The target was protein ApaG from Portibacter, or possibly a single domain of it, and the binder was a 112-residue nanobody. The site lay across several of the target's strands, with neighbouring loops and a little helix, and mixed hydrophobic side chains with charged ones.

Target sequence: MSRFLIPDIVVKPKARYEQMHSFPHLSKFVHSYHIKIENQSEMVVQLISRHWFIVNGFGEVREVEGVGVIGKQPVIGPGEFYEYDSWSPINTEIGKMYGSFTMLNVGENQIFEVEVPEFKLNADHIAN

Starting nanobody: EVQLVESGGGLVQAGGSLRLSCVASGITYRLLQLAWYRQPPGNERDWVATINPRKSEYADSVKGRFTVSRDNAKNTLYLQMNSLEPEDTATYYCWDDVESIWGQGTLVTVSS

Backbone model:
Amino acid sequence: MSRFLIPDIVVKPKARYEQMHSFPHLSKFVHSYHIKIENQSEMVVQLISRHWFIVNGFGEVREVEGVGVIGKQPVIGPGEFYEYDSWSPINTEIGKMYGSFTMLNVGENQIFEVEVPEFKLNADHIAN
Amino acid sequence: EVQLVESGGGLVQAGGSLRLSCVASGITYRLLQLAWYRQPPGNERDWVATINPRKSEYADSVKGRFTVSRDNAKNTLYLQMNSLEPEDTATYYCWDDVESIWGQGTLVTVSS
């Protein structure tokens, strides 16, 4: 048993295909994505690191793991949220992304993991 | 593996200019979201500028003096620094947000 209380953190990802920045003839399909991290707990939390799994249309998995997000480790107070945008290139017209955040419950000095729901990375001409 | 290598740092007098380069290596690498940070001696890393396909953004302390740009054909990010002040003295780092990779840094010293 790891912890007394686990903060209720909700993560809402949303992706968009970036046609104007993609080069299909070079197998470069670029997406931007928006992440909203809602702290629905009564506790103060801090984002420490992220771990992404990016899966292409062939089932190949690329992992990205690093400290913070966009170079930051935001502190999120009770009932507050943090939002950011980033980019994910893949080499196929179809793909998906999922992962997790490692977070710190500041008051309890306790590390915990928050899952990011899977979201699609599909080029616009595939959607419909 | 993707790697970032900065160059162009050095000693310059106040009021002078320098151009920093950050070369990205990796077969399929593409400059999507990149930033410059700096770490003054004895201090934390501070954000300087960010560039992505839509826009460039700057810290207030460098607006009008610094310009970030990129050359996708060379996989290179640039930081043009003009009207340098002693307070700009720092190690400058390139950061790739997509790959979560820092460069090794290049030292800029601005003397009065």

Residues are numbered sequentially along each chain, not by an antibody convention. Every structure and every effect on binding described here was computed rather than measured.

In the starting model, the nanobody's L32, Q33, N52, P53, R54 and V98 gathered around the target's W87. Binder R54 also formed a salt bridge with target E18, while D97 and S100 hydrogen-bonded to target R50. This design was the first running best, and each round made its replacements on the running best of the time.

## Round 1: W95→L and E99→R

Relative to the running best, W95→L and E99→R in CDR3 made the predicted interaction with the target stronger. Position 95 had no lasting target contact with either side chain. Binder E99 had formed a salt bridge with target R62, whereas the new arginine only grazed target V64. The contacts did not explain the gain, though they showed that this salt bridge was dispensable. Both replacements were carried forward.

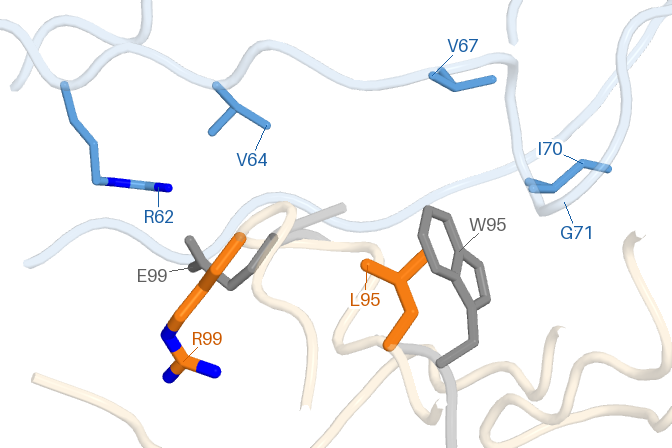
Binder replacements E99→R and W95→L with target R62, V64, V67, I70 and G71, showing old side chains in gray, new ones in orange and target residues in blue. These views use one predicted model apiece and draw its polar contacts as dashes; a bond that most other predictions lack is treated as absent in the text.

## Round 2: N52→Y, P53→R, R99→W and S100→L

As a result of N52→Y and P53→R in CDR2, with R99→W and S100→L in CDR3, a great deal of predicted affinity was lost. The variant could not be placed reliably on the target. Previously, N52 had brushed target W87, P53 had rested against target H21 and W87, R99 had grazed target V64, and S100 had hydrogen-bonded to the backbone of target E65. All four new side chains were larger, and leucine lacks serine's hydroxyl, so crowding and a lost hydrogen bond were both plausible causes. The set was discarded.

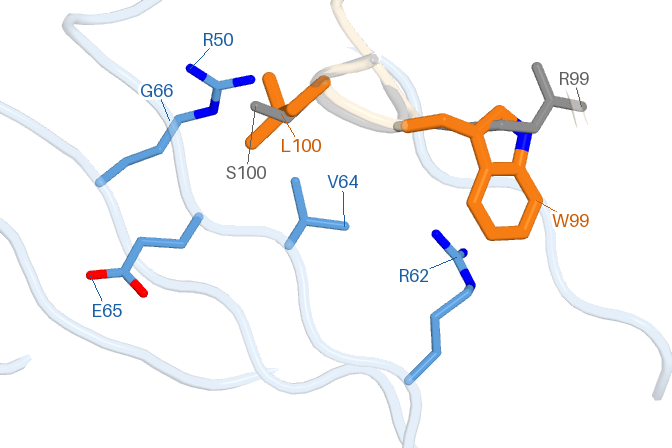
S100→L and R99→W with target R50, R62, V64, E65 and G66, the variant laid onto the earlier design's pose.

## Round 3: L32→D

L32→D in CDR1 probably left the binder holding the target far less tightly, according to the prediction. Leucine had nestled against target V30, W87 and P89, and with aspartate no convincing complex emerged. Burying a carboxylate among such hydrophobic groups strips away its water with little in return, which likely accounted for the loss. Leucine stayed.

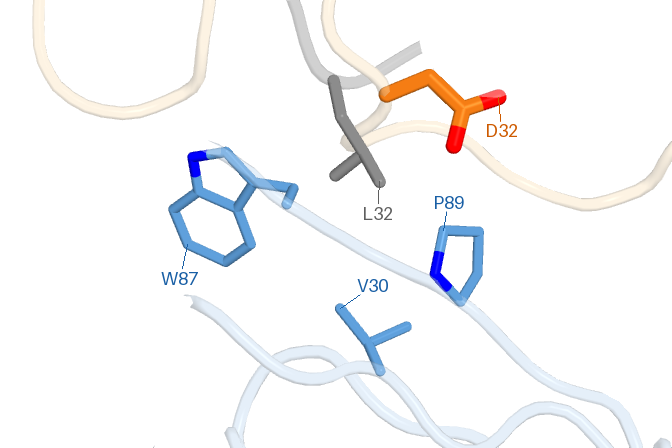
L32→D with target V30, W87 and P89.

## Round 4: Q33→G and S100→G

Within the binder, Q33→G in CDR1 and S100→G in CDR3 sharply decreased the modelled affinity. Q33 had lain against target W87 and S100 had bonded to the backbone of target E65, but the variant had no dependable binding position. Glycine removes the side chain and loosens the backbone, so either lost contacts or extra flexibility may have been responsible. Neither replacement was tested alone, and neither was kept.

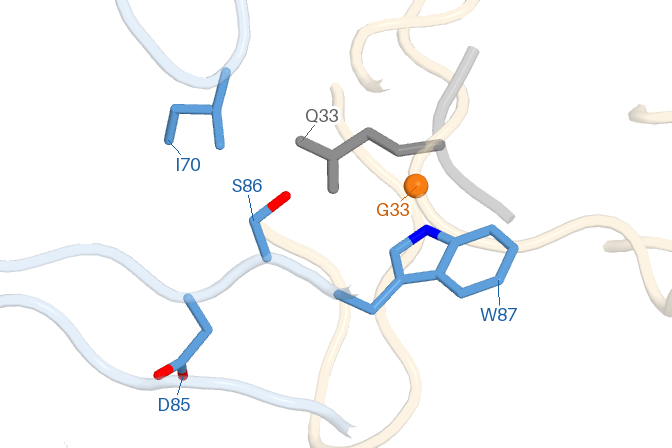
Q33→G with target I70, D85, S86 and W87.

## Round 5: T28→I and Y29→R

After T28→I and Y29→R in CDR1, the predicted affinity was lower. Binder T28 had made a backbone hydrogen bond to target K28, which isoleucine merely brushed. Binder Y29 had leaned on target K28 and P89. Arginine kept the P89 contact but brought its positive charge near target R62, where repulsion may have contributed to the loss. Binder R30 gained a hydrogen bond to target H21, evidently without making up the difference. The running best was unchanged.

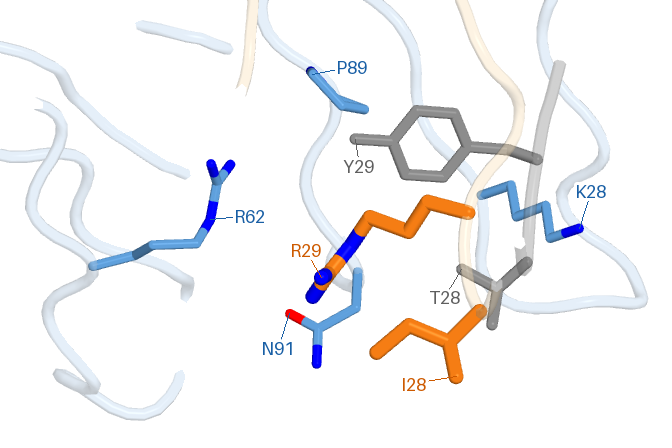
Y29→R and T28→I with target K28, R62, P89 and N91.

## Round 6: T28→G, Y29→W, E57→D and L95→Y

Relative to the running best, T28→G, Y29→W, E57→D and L95→Y made the computed interaction stronger. In CDR1, W29 kept tyrosine's contacts with target K28 and P89 and extended to I90, as its broader ring system would allow. In CDR3, Y95 hydrogen-bonded to target R50, where leucine had made no regular contact. In CDR2, the shorter D57 preserved the salt bridge with target K72.

There were losses too: G28 only skimmed target K28, without the earlier backbone bond, and binder Y37 no longer lay against target G71. The added packing and hydrogen bond were plausible sources of the gain, but no single replacement could be credited. All four were carried forward.

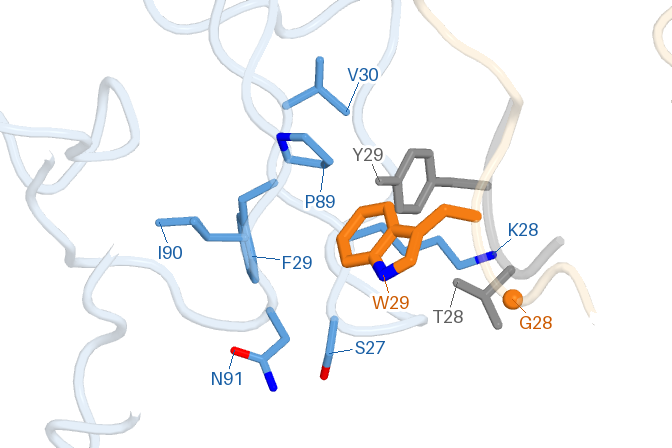
Y29→W and T28→G with target S27, K28, F29, V30, P89, I90 and N91.

## Round 7: G28→K, L32→D, P53→L and R54→N

As a result of G28→K and L32→D in CDR1, with P53→L and R54→N in CDR2, much of the expected affinity was lost. No credible bound arrangement was found. L32→D had been severely damaging alone and may have sufficed again, so little could be learned about the others. The set also put a lysine beside target K28, removed the proline resting on target H21 and W87, and gave up the arginine that paired with target E18 and lay along W87. None was retained.

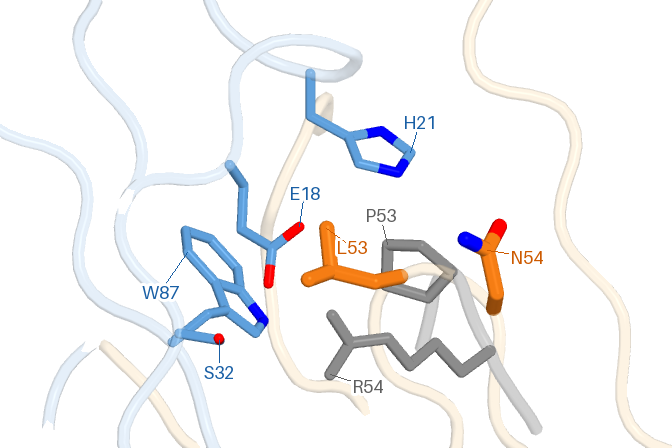
R54→N and P53→L with target E18, H21, S32 and W87.

## Round 8: G28→Y and D57→N

G28→Y and D57→N probably left the binder attached less tightly, as modelled. Tyrosine packed against target K28 more fully than glycine had, but N57 lost the salt bridge to target K72 and found no other stable partner. Asparagine is close to aspartate in shape and lacks its charge, which made the missing ion pair a reasonable suspect, though not a proven one. Binder W47 also lost its contact with K72, and binder Q33 its hydrogen bond to target S86. Both replacements were dropped.

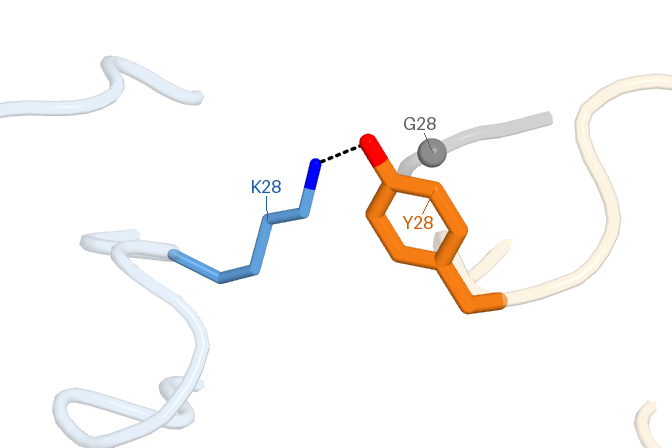
G28→Y with target K28, the old binder laid onto the new pose.

## Round 9: N52→D

Within the binder, the N52→D change in CDR2 increased the predicted affinity. Asparagine had simply rested against target W87, while aspartate kept that contact and added a hydrogen bond to the same residue. A carboxylate is a strong acceptor and tryptophan offers a ring NH, so a better polar match at almost the same size was the likely explanation. The gain came despite the loss of the bond between binder Q33 and target S86. D52 joined the running best.

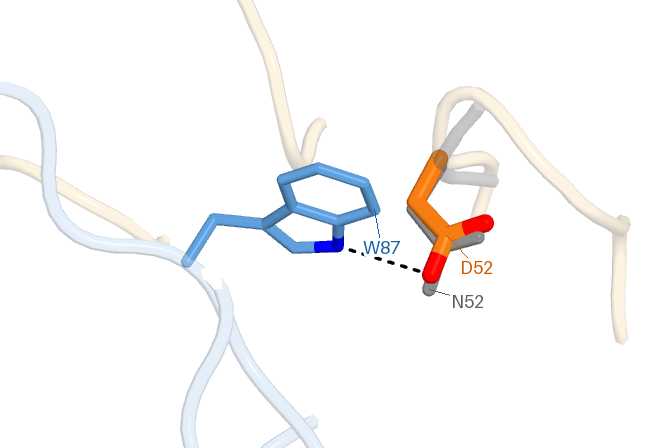
N52→D with target W87.

## Round 10: W29→Y and Y95→W

After W29→Y in CDR1 and Y95→W in CDR3, both returns to the starting residues, the computed affinity was much lower. W29 had covered target K28, P89 and I90, whereas tyrosine now made no consistent contact. At binder position 95, the hydrogen bond to target R50 dwindled to a glancing touch. Aromatic residues were evidently not interchangeable here, perhaps because one position used tryptophan's breadth and the other tyrosine's hydroxyl. The two effects could not be separated, and W29 and Y95 remained.

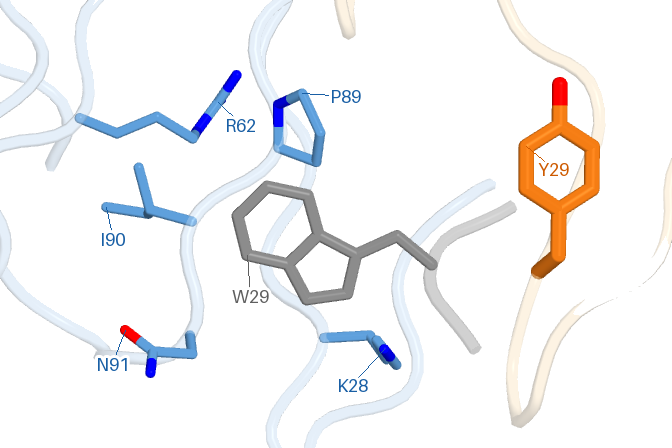
W29→Y with target K28, R62, P89, I90 and N91.

## Round 11: D52→Y

Relative to the running best, D52→Y made the modelled interaction far weaker. Aspartate had both touched and hydrogen-bonded to target W87, but the tyrosine variant had no trustworthy placement. Tyrosine can form hydrogen bonds too, yet its hydroxyl sits at the end of a large ring that may not have fitted. The same residue had been among the replacements of round 2. Aspartate was kept.

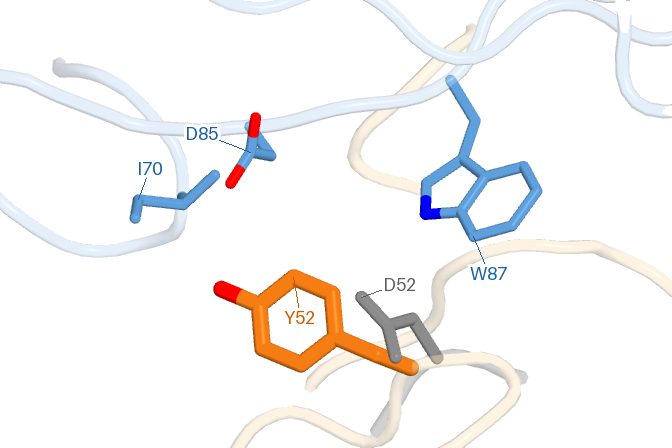
D52→Y with target I70, D85 and W87, the variant laid onto the earlier design's pose.

## Round 12: D52→L

As a result of D52→L, predicted affinity was lost by a wide margin. Again no reliable complex replaced the one in which aspartate bonded to target W87. Leucine branches like aspartate but is bulkier and nonpolar. Since asparagine had been workable, losing the charge alone was an unlikely explanation, and the four residues together suggested a need for a compact, polar side chain. D52 stayed.

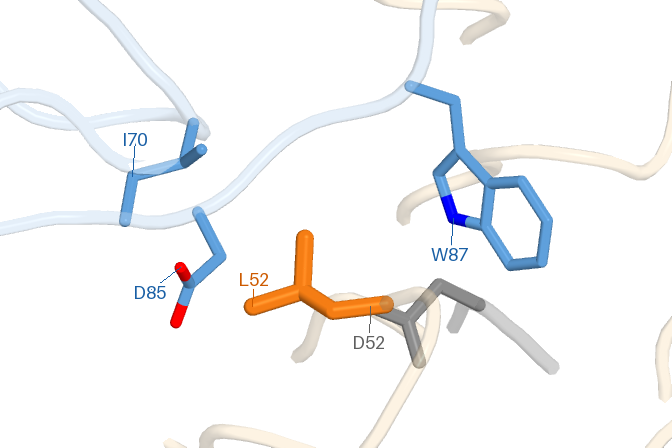
D52→L with target I70, D85 and W87.

## Round 13: L34→M and T50→S

L34→M in CDR1 and T50→S in CDR2 probably left the binder gripping the target more tightly, in the prediction. Binder position 34 had no persistent target contact before or after, and serine brushed target I70 just as threonine had. These conservative replacements may have adjusted the nanobody's own packing, but the contacts offered no explanation. Both were carried forward.

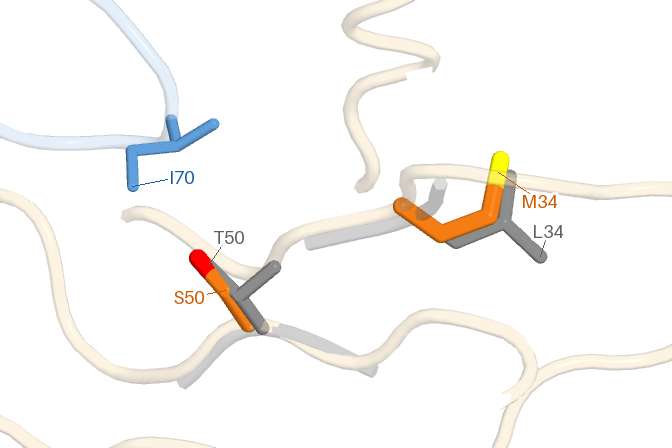
T50→S and L34→M with target I70.

## Round 14: R30→P and R99→H

Within the binder, R30→P in CDR1 and R99→H in CDR3 did not appreciably alter the computed affinity. Binder R30 had by now been hydrogen-bonding to target H21, and proline only skimmed H21 and F23. Histidine settled against target R62, where arginine had lightly touched R62, V64 and P89. Either the two effects offset each other or neither mattered much. The running best stood.

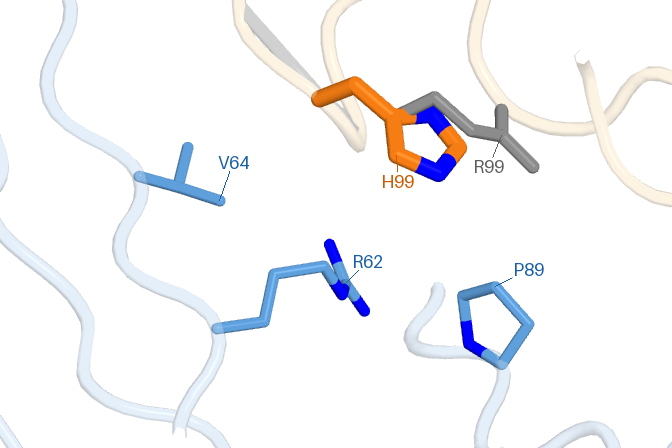
R99→H with target R62, V64 and P89.

## Round 15: R30→L and R99→Y

After R30→L and R99→Y, the expected affinity was about the same. Leucine traded the hydrogen bond to target H21 for packing against target F23, and tyrosine lay against target R62 much as histidine had. A second, chemically different pair with little net effect suggested that these binder positions were tolerant. Neither replacement was adopted.

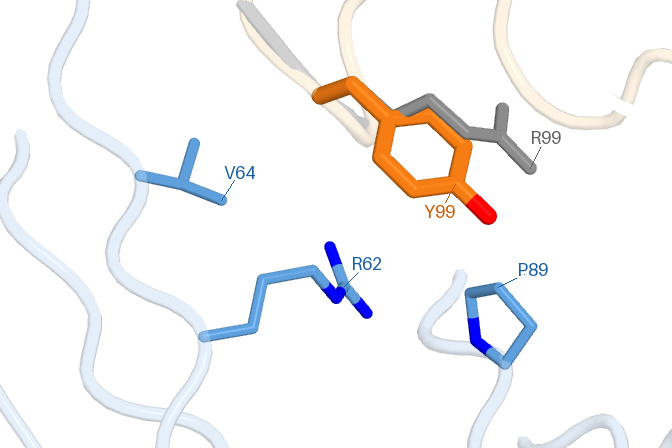
R99→Y with target R62, V64 and P89.

## Round 16: G28→D

Relative to the running best, G28→D in CDR1 made the predicted interaction neither clearly stronger nor weaker. G28 was making a backbone hydrogen bond to target K28 in this model, and aspartate made the same bond. No salt bridge with the lysine appeared, which may be why the added charge brought no benefit. Glycine was retained.

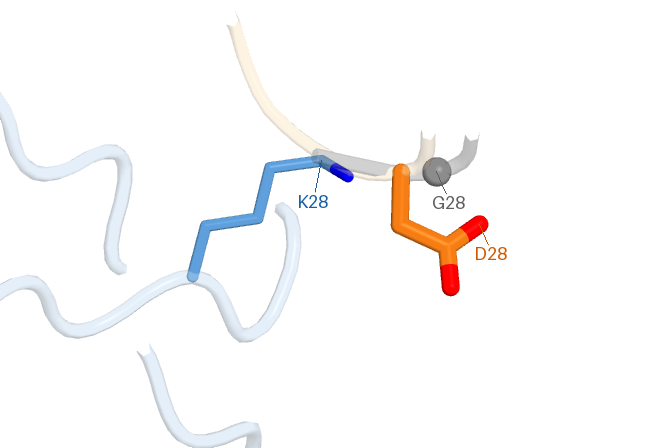
G28→D with target K28.

## The design and its target

The best design overall came from round 13. It differed from the start by T28→G, Y29→W, L34→M, T50→S, N52→D, E57→D, W95→Y and E99→R. Its interface was modelled with confidence, and its predicted binding was far stronger than that of the starting nanobody.

Final nanobody: EVQLVESGGGLVQAGGSLRLSCVASGIGWRLLQMAWYRQPPGNERDWVASIDPRKSDYADSVKGRFTVSRDNAKNTLYLQMNSLEPEDTATYYCYDDVRSIWGQGTLVTVSS

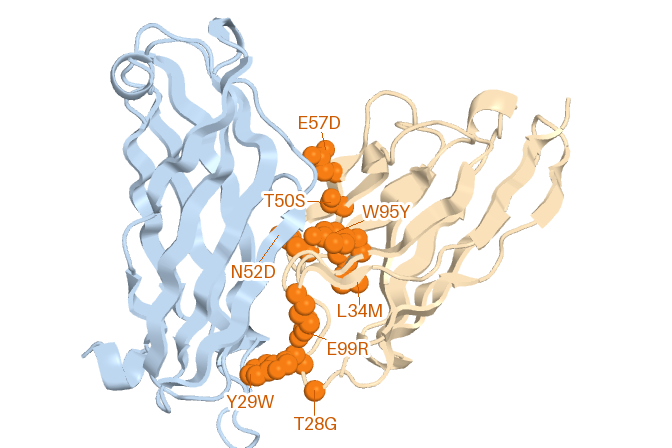
The whole final complex, with the target in pale blue, the binder in pale orange and the side chains that differ from the start as orange spheres.

The predictions favored a binder that enclosed target W87 and the adjoining V30 and P89. Single replacements gave the clearest evidence: binder position 32 did far better with hydrophobic leucine than with aspartate, and position 52 preferred a compact polar residue, ideally aspartate bonding to W87. Binder P53, R54 and V98 completed this cluster, although their individual contributions were not isolated.

Around that centre, on evidence from combined replacements, the predictions favored a broad tryptophan at binder position 29 against target P89 and I90, a tyrosine at 95 bonding to target R50, and an acidic residue at 57 paired with target K72. The best design also kept D97 paired with target R50, Q33 against target I70 and S100 bonded to the backbone of target E65. Binder positions 30 and 99 accepted varied side chains, and 28 accepted glycine or aspartate. The choices to avoid were a buried charge at 32 and bulky or nonpolar residues at 52 and, less certainly, arginine at 29, loss of the charge at 57, and glycine at both 33 and 100.